Mutational analysis of a nanobody against an iron-sulfur cluster assembly accessory protein

The target was an iron-sulfur cluster assembly accessory protein from Hyphomicrobiales.

Target sequence: MNFTLTPAATKFIRMMIRADGDASSGFRLAVSPGGCSGLAADISVRKEPAAGEAVVERNGVKLFLPAESRILLDGVTIDFADTPSQTGLVFKDPKQVSCSSH

Starting nanobody, numbered sequentially: EVQLVESGGGLVQPGRSLTLSCAASGFTVEFASVGWYRQAPGKQRELVAAIGIFTITYADSVKGRFTISRDNAKNSIYLQMNSLRPEDTALYYCAARDVFNTREKYWGQGTQVTVSS

Backbone model:
């Protein structure tokens, strides 16, 4: 799988691992199709990957990626938004089908 | 159960100061975007100030007069309001979005601030 993790997203993930786990912990990123909203994610900090999850390092942080997430994240840029209207990971996906509503 | 409880509102004279508090339970303010919103009669609710994970945002009308802060030990958010003006009169709400459950935005019941002579 070929995805990009921005410095902002890296900073957030590193903070989460440090606050909620330890040096051996990883950031579980379960990505699913979100329809018009784009990719949706369920996140958690885990001590070890679950069965079938790949361990991927980016920018010095350990990610635990389920099989579907590895497929969906191909070509995706993972960013982080920190605004009053949007707080959390943002998935910039060139494969995303546009919708007419927000 | 998530709860946000505002306190510290009241009647104050123009030019005076007031501190609003927002006590959170059911989530940790350290891992949330928390903000203060206000609504005056007949107007839409507007953002006053928000404190995110790495950023702080203020409405232009309150910059330099209001300060938002977070106290992780008390799981609370504060709004220090200085140099209050009659146009700051509104019902002030605390709102939060937890980074673990970003689909939900939680609101408090509000605390009234009235700035009048």
């Amino acid at each position: 799988m070929n995805f990009t993790l921005t410095p902002a997203a890296t900073k957030f993930i590193r903070m989460m691992i440090r606050a909620d786990g330890d040096a051996s912990s990883g950031f579980r990123l379960a990505v699913s199709p979100g329809g018009c909203s784009g990719l949706a994610a369920d996140i958690s900090v885990r001590k070890e990957p679950a069965a079938g999850e790949a361990v991927v390092e980016r920018n010095g942080v350990k990610l635990f990626l389920p099989a579907e997430s590895r497929i969906l994240l191909d070509g995706v840029t993972i960013d982080f938004a920190d605004t009053p209207s949007q707080t959390g990971l943002v998935f910039k996906d060139p494969k995303q089908v546009s919708c007419s509503s927000h | 159960e998530v709860q946000l409880v505002e306190s510290g509102g009241g009647l104050v004279q123009p030019g005076r100061s007031l501190t609003l508090s927002c006590a959170a339970s059911g989530f940790t303010v350290e891992f949330a975007s928390v903000g203060w919103y206000r609504q005056a009669p007949g107007k839409q609710r507007e953002l006053v100030a928000a404190i995110g994970i790495f950023t702080i945002t203020y409405a232009d009308s309150v910059k330099g007069r209001f300060t938002i802060s977070r106290d992780n030990a008390k799981n609370s958010i504060y709004l220090q309001m200085n140099s209050l003006r009659p146009e700051d009169t509104a019902l002030y709400y605390c709102a939060a979005r937890d980074v673990f459950n970003t689909r939900e935005k939680y609101w408090g019941q509000g605390t009234q601030v009235t700035v009048s002579s």

All structures and effects described here were predicted, and none was measured.

The first mutant carried R97I in CDR3, where the arginine only grazed target S85. The mutation was predicted to render the nanobody a more potent binder, and this mutant became the current lead. I97 lightly touched target P84, S85 and T87. Such faint contacts explained little, although a compact, neutral side chain may have suited this uncharged stretch better.

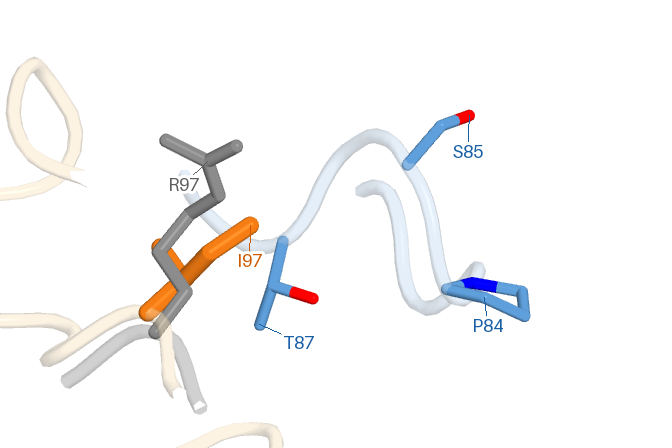
R97I beside target P84, S85 and T87, with the old side chain gray, the new one orange and target residues blue. Only one of the repeated predictions is pictured each time, with dashes for its possible hydrogen bonds; the text goes by what most predictions agree on, which may be fewer bonds.

I53V shortened a CDR2 residue that rested on target M15 and F80 and made a backbone hydrogen bond to D82. The computed verdict was neutral, and the lead was unchanged. Valine kept these contacts, suggesting that the extra carbon was dispensable. Elsewhere, binder I97 settled against target S85, and binder S33 lost its hydrogen bond to target T87.

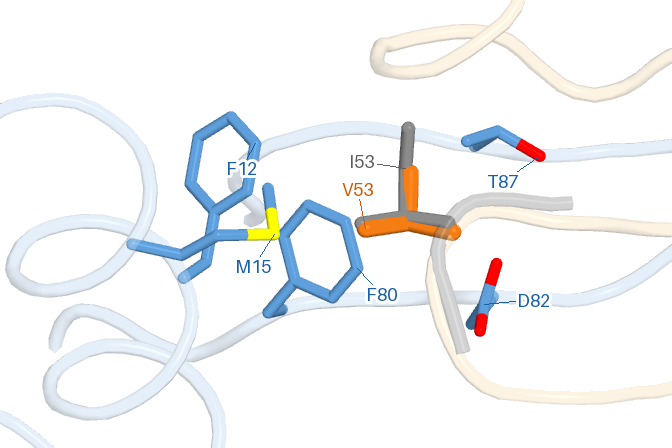
I53V with target M15, F80 and D82.

S33N and F54R were introduced together. S33 in CDR1 touched and hydrogen-bonded to target T87, while F54 in CDR2 lay against target K11, F12 and F80. In the current lead, the pair produced a predicted loss in binding. N33 stayed against T87 and bonded to the target's T83 backbone. R54 kept a backbone bond to target D82 but lost the ring's packing and put a positive charge near K11. That was a plausible cause, although the mutations were not separated.

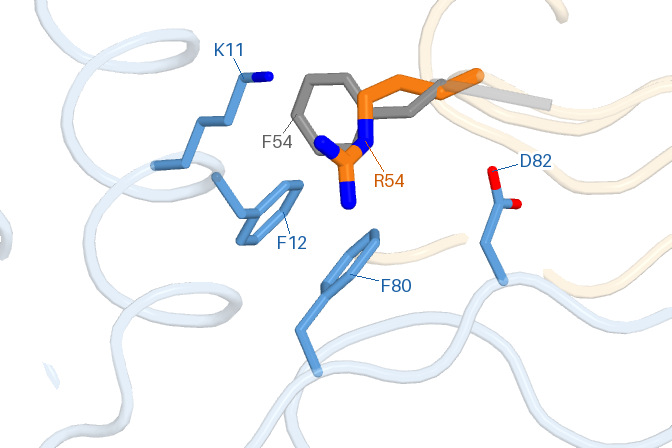
F54R with target K11, F12, F80 and D82.

G52R and I53H altered adjacent CDR2 residues, of which G52 brushed target D82 and I53 contacted target M15 and F80. The mutant was expected to bind far less tightly than the current lead. It could not be placed reliably on the target. Crowding at position 52, polarity at position 53 or both may have been responsible.

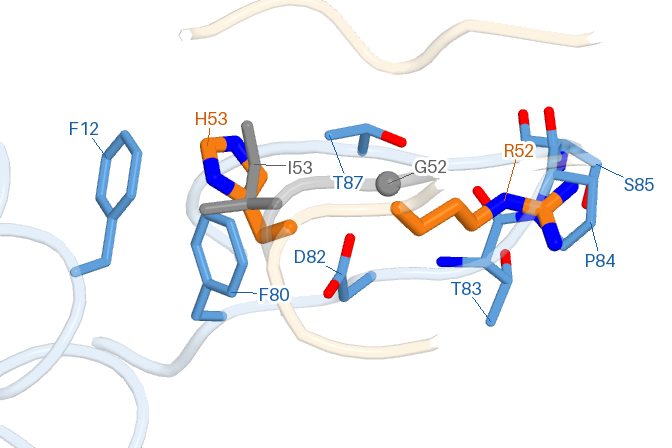
G52R and I53H laid onto the earlier design's pose, near target F80, D82 and P84.

F54Y added a hydroxyl to the binder ring that met target K11, F12 and F80. The likely effect, as modelled, was weaker binding. Y54 contacted target K11, M15, F80 and D82 and kept its backbone bond, but no longer packed against F12. The hydroxyl may have shifted the ring within this largely nonpolar patch.

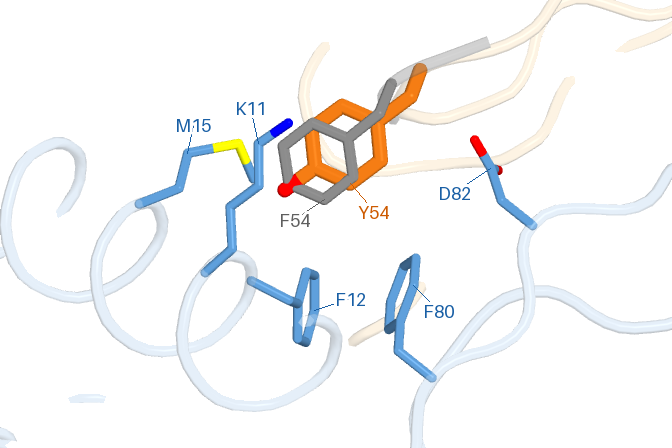
F54Y with target K11, F12, M15, F80 and D82.

R103Y replaced a CDR3 arginine that had no persistent target contact. According to the prediction, it probably made no difference to binding, and it was not kept. Y103 lay against target A40 and hydrogen-bonded to the A41 backbone, so added contacts did not by themselves bring a gain.

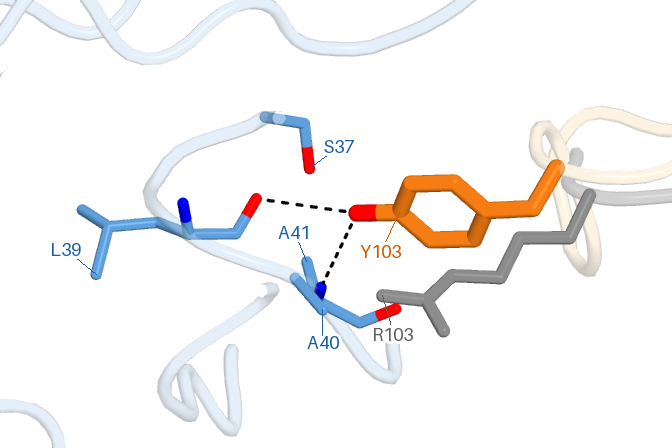
R103Y with target S37, L39, A40 and A41.

R103G removed the same unengaged side chain altogether. This was predicted to render the binder less potent. Glycine made no lasting contact either. Binder I53 and I97 gained packing against target T87 and S85, respectively, while binder S33 lost its bond to T87. The glycine may have made CDR3 too flexible.

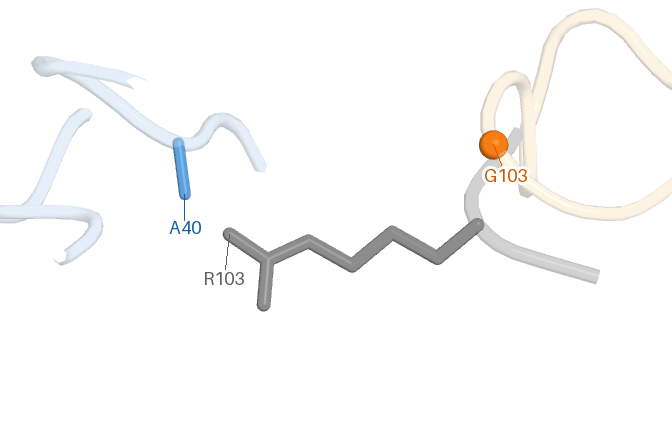
R103G near target A40.

S33N was next combined with I53V, changing the serine bonded to target T87 and the isoleucine on target M15 and F80. The computed verdict was a gain, and both mutations entered the current lead. N33 bonded to the target's T83 backbone while still touching T87, and V53 preserved the isoleucine's contacts. Binder I97 now packed against T87, and binder R103 and K105 bonded to target S37 and the P84 backbone, respectively. Because I53V alone had been neutral, the gain probably came from N33, by itself or together with V53.

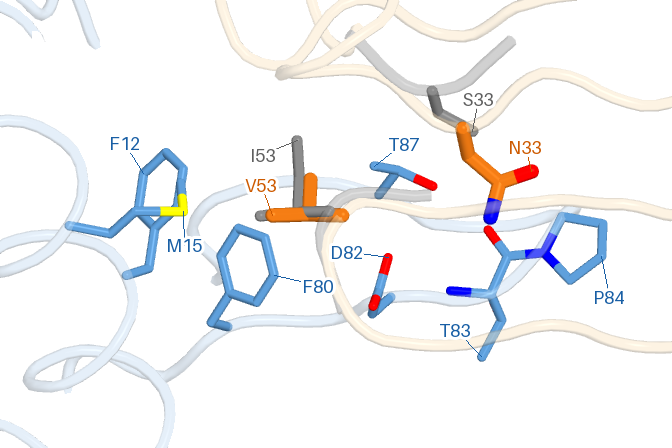
S33N and I53V with target M15, F80, D82, T83 and T87.

F31Y modified a CDR1 ring lying on target helix residues M15, M16 and A19. Introduced into the current lead, it produced no net change in predicted binding and was set aside. Y31 kept both methionine contacts but lost A19, and binder R103 lost its bond to target S37. Aromatic packing on the methionines appeared sufficient.

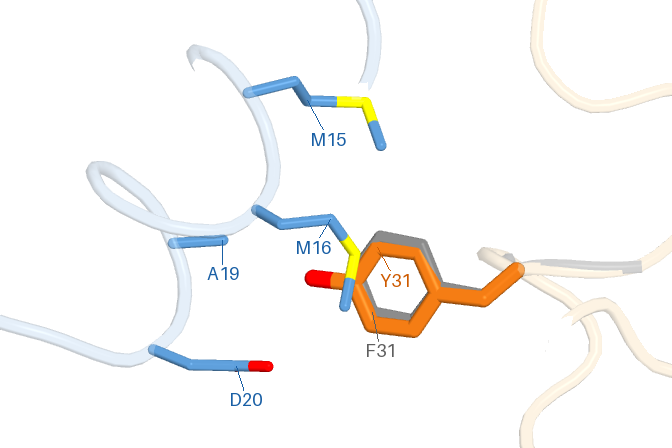
F31Y with target M15, M16, A19 and D20.

F100Y made the same exchange in CDR3, at a ring touching target M16 and I43. The mutant was expected to bind about as well as the current lead, which was retained. Y100 kept both contacts and hydrogen-bonded to target D20, while the bond from binder R103 to target S37 disappeared. The new bond may have done little more than replace bonds to water.

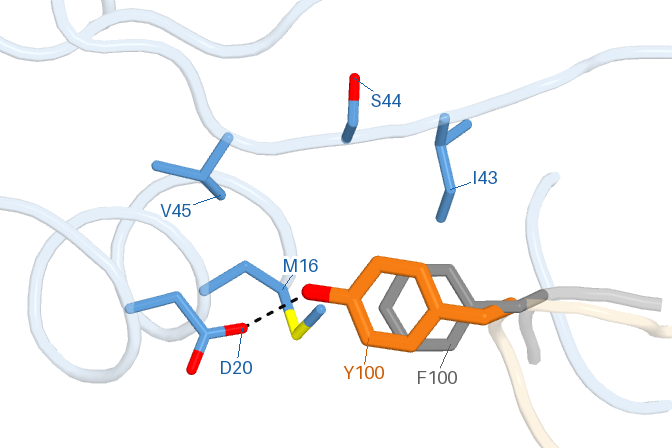
F100Y with target M16, D20 and I43.

T55R replaced a CDR2 threonine that sat against target D82 and hydrogen-bonded to it through both backbone and side chain. The modelled effect was neither stronger nor weaker binding, and the mutation was dropped. R55 kept only its backbone bond and formed no salt bridge, suggesting that the main chain mattered most here.

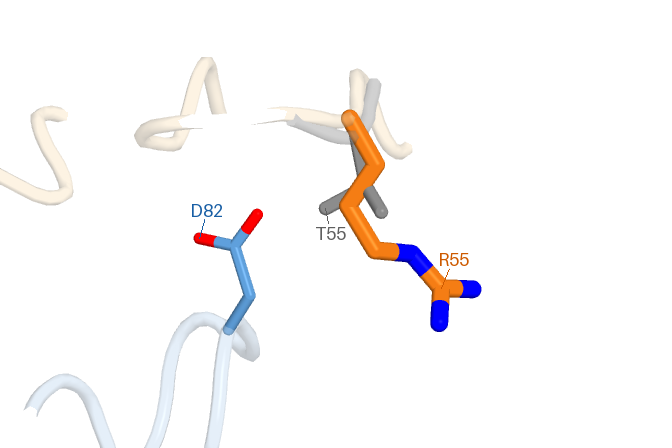
T55R beside target D82.

N33E and V53S changed the asparagine bonded to the target's T83 backbone and the valine on target M15 and F80. By prediction, the pair probably impaired binding severely. No dependable bound structure emerged. Glutamate could not donate the amide's hydrogen bond, and serine offered little nonpolar surface, so either could have contributed.

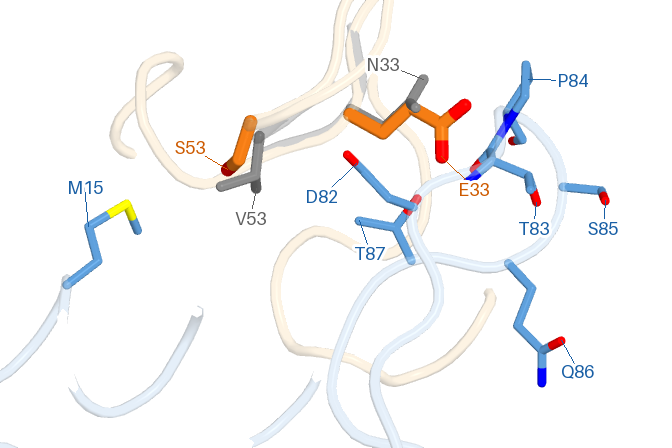
N33E and V53S laid onto the earlier design's pose, near target M15, D82, T83 and T87.

V53R changed only the valine that contacted target M15 and F80. It was predicted to render the binder far less potent. The binding mode was again uncertain, but a long, charged side chain was presumably hard to bury against these hydrophobic residues.

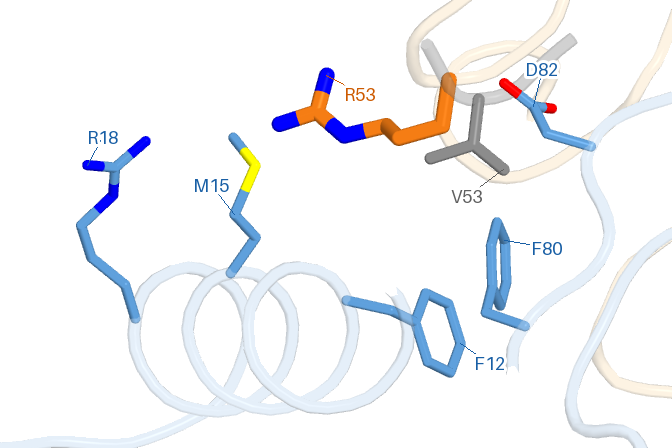
V53R with target F12, M15, R18, F80 and D82.

T102P altered a CDR3 residue that only skimmed target T87 and G88. The computed verdict was a gain, and the mutant became the current lead. P102 just reached T87, and binder R103 lost its bond to target S37. These contacts did not account for the gain. Proline restricts the backbone and may have held the loop in a shape suited to binding.

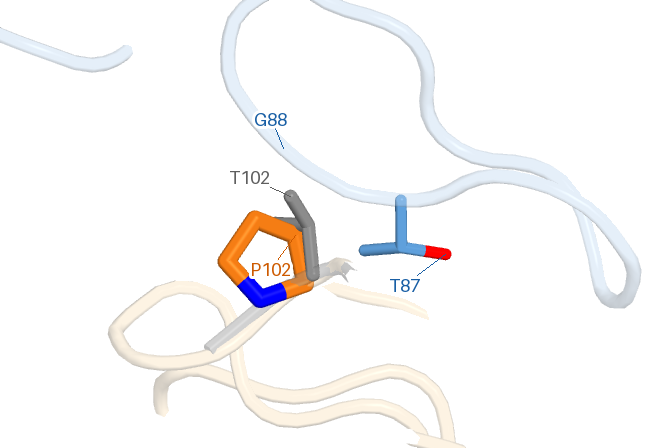
T102P with target T87 and G88.

N33Y replaced the asparagine that bonded to the target's T83 backbone and touched T87. In the current lead, it produced a large loss in predicted binding. Y33 contacted target D82, T83, P84 and T87 but lacked the hydrogen bond. Binder L47 and A50 lost contact with P84, and binder I97 with target S85. The ring probably displaced this target loop, a cost that new contacts by binder F31 and V99 did not offset.

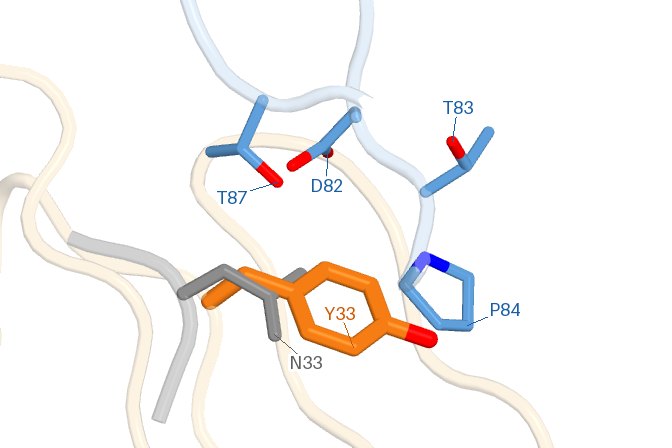
N33Y with target D82, T83, P84 and T87.

I97L moved the branch point of the side chain resting on target S85 and T87. The mutant was expected to bind less tightly than the current lead. L97 also reached target Q86, and binder N33 and V99 gained packing on target T83 and G88, respectively, but binder F31 lost target A19. The contacts gave no clear explanation, though isoleucine's more restricted shape may have fitted better.

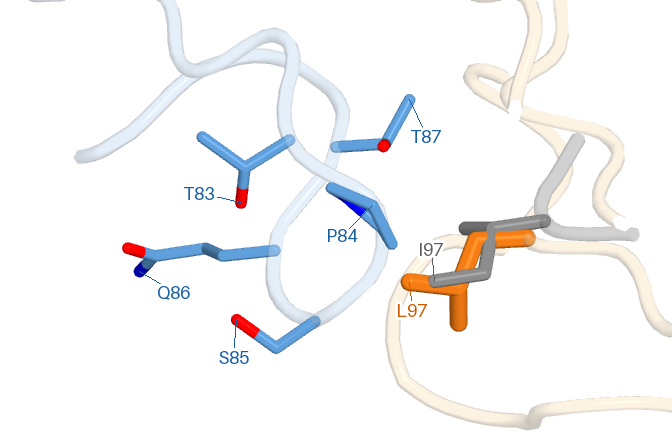
I97L with target S85, Q86 and T87.

R103N and E104T were paired in CDR3. In the current lead, R103 touched target A40 and bonded to the backbone of G38 and L39, whereas E104 had no stable partner. The modelled effect was essentially unchanged binding, and neither mutation was kept. Neither new residue engaged the target steadily, suggesting that the arginine's contacts were expendable.

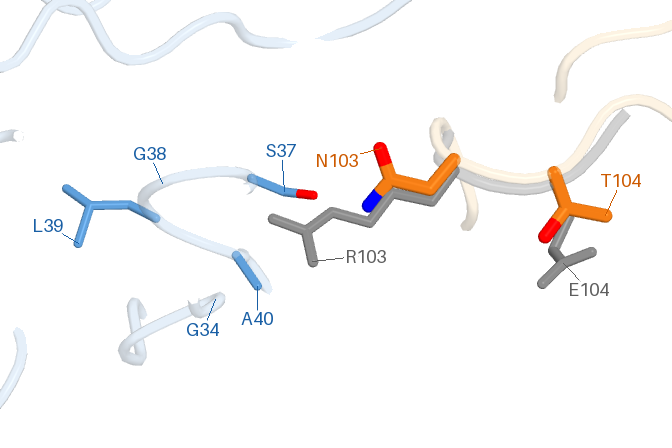
R103N and E104T with target G38, L39 and A40.

N33H and F100Y changed the asparagine at target T83 and T87 and the phenylalanine on target M16 and I43. The prediction was that they probably impaired binding. Y100 kept its packing and again bonded to target D20. H33 touched target T83, P84 and T87 without the hydrogen bond, and binder L47 and A50 parted from P84. Histidine was the likelier cause, since F100Y alone had been neutral in an earlier lead.

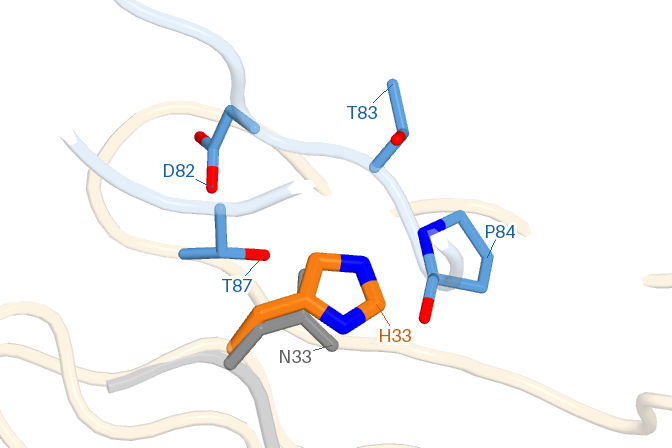
N33H with target D82, T83, P84 and T87.

V99W enlarged a CDR3 residue seated on target F12 and F80. It was predicted to render the binder much less potent. W99 kept both contacts and added target M15 and M16, so lost packing was not the explanation. The indole may have been too large to fit without strain.

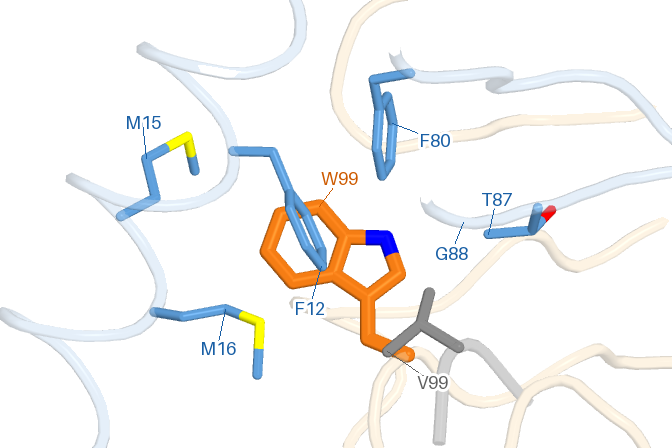
V99W with target F12, M15, M16 and F80.

The best design overall carried S33N, I53V, R97I and T102P. It was predicted to bind far better than the starting nanobody, and its interface was modelled with confidence.

Final sequence: EVQLVESGGGLVQPGRSLTLSCAASGFTVEFANVGWYRQAPGKQRELVAAIGVFTITYADSVKGRFTISRDNAKNSIYLQMNSLRPEDTALYYCAAIDVFNPREKYWGQGTQVTVSS

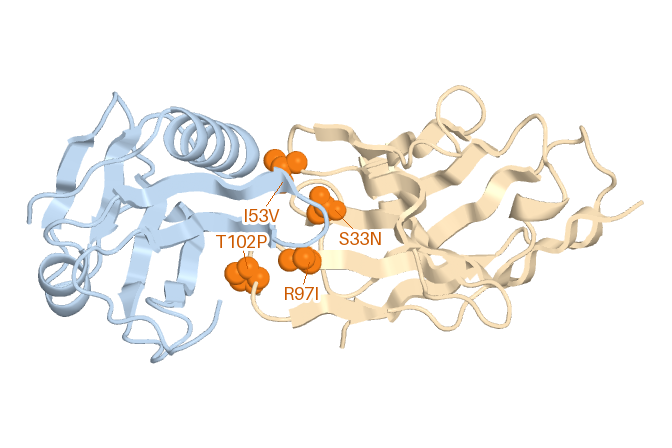
The final complex, with the target pale blue, the binder pale orange and side chains that differ from the start as orange spheres.

Taken together, the predictions favored a binder that covered the target's hydrophobic surface around F12, M15, M16 and F80 with nonpolar side chains of matching size. This meant valine or isoleucine at binder position 53, phenylalanine rather than tyrosine at 54, valine rather than tryptophan at 99, and either phenylalanine or tyrosine at 31 and 100. The backbone of binder residues 53 to 55 held target D82, with the side chain at 55 appearing less important.

Along target T83 to T87, the predictions favored asparagine at binder position 33, which bonded to the T83 backbone while leaving binder L47 and A50 against P84, together with isoleucine at 97 and proline at 102. Binder position 103 tolerated tyrosine, or asparagine alongside E104T, but not glycine. The predictions disfavored leucine at 97, every mutant with a ring at 33, and every mutant that placed a charge at 33, 52, 53 or 54, although several of these changes were tested only in pairs. Additional contacts alone were a poor guide to predicted affinity.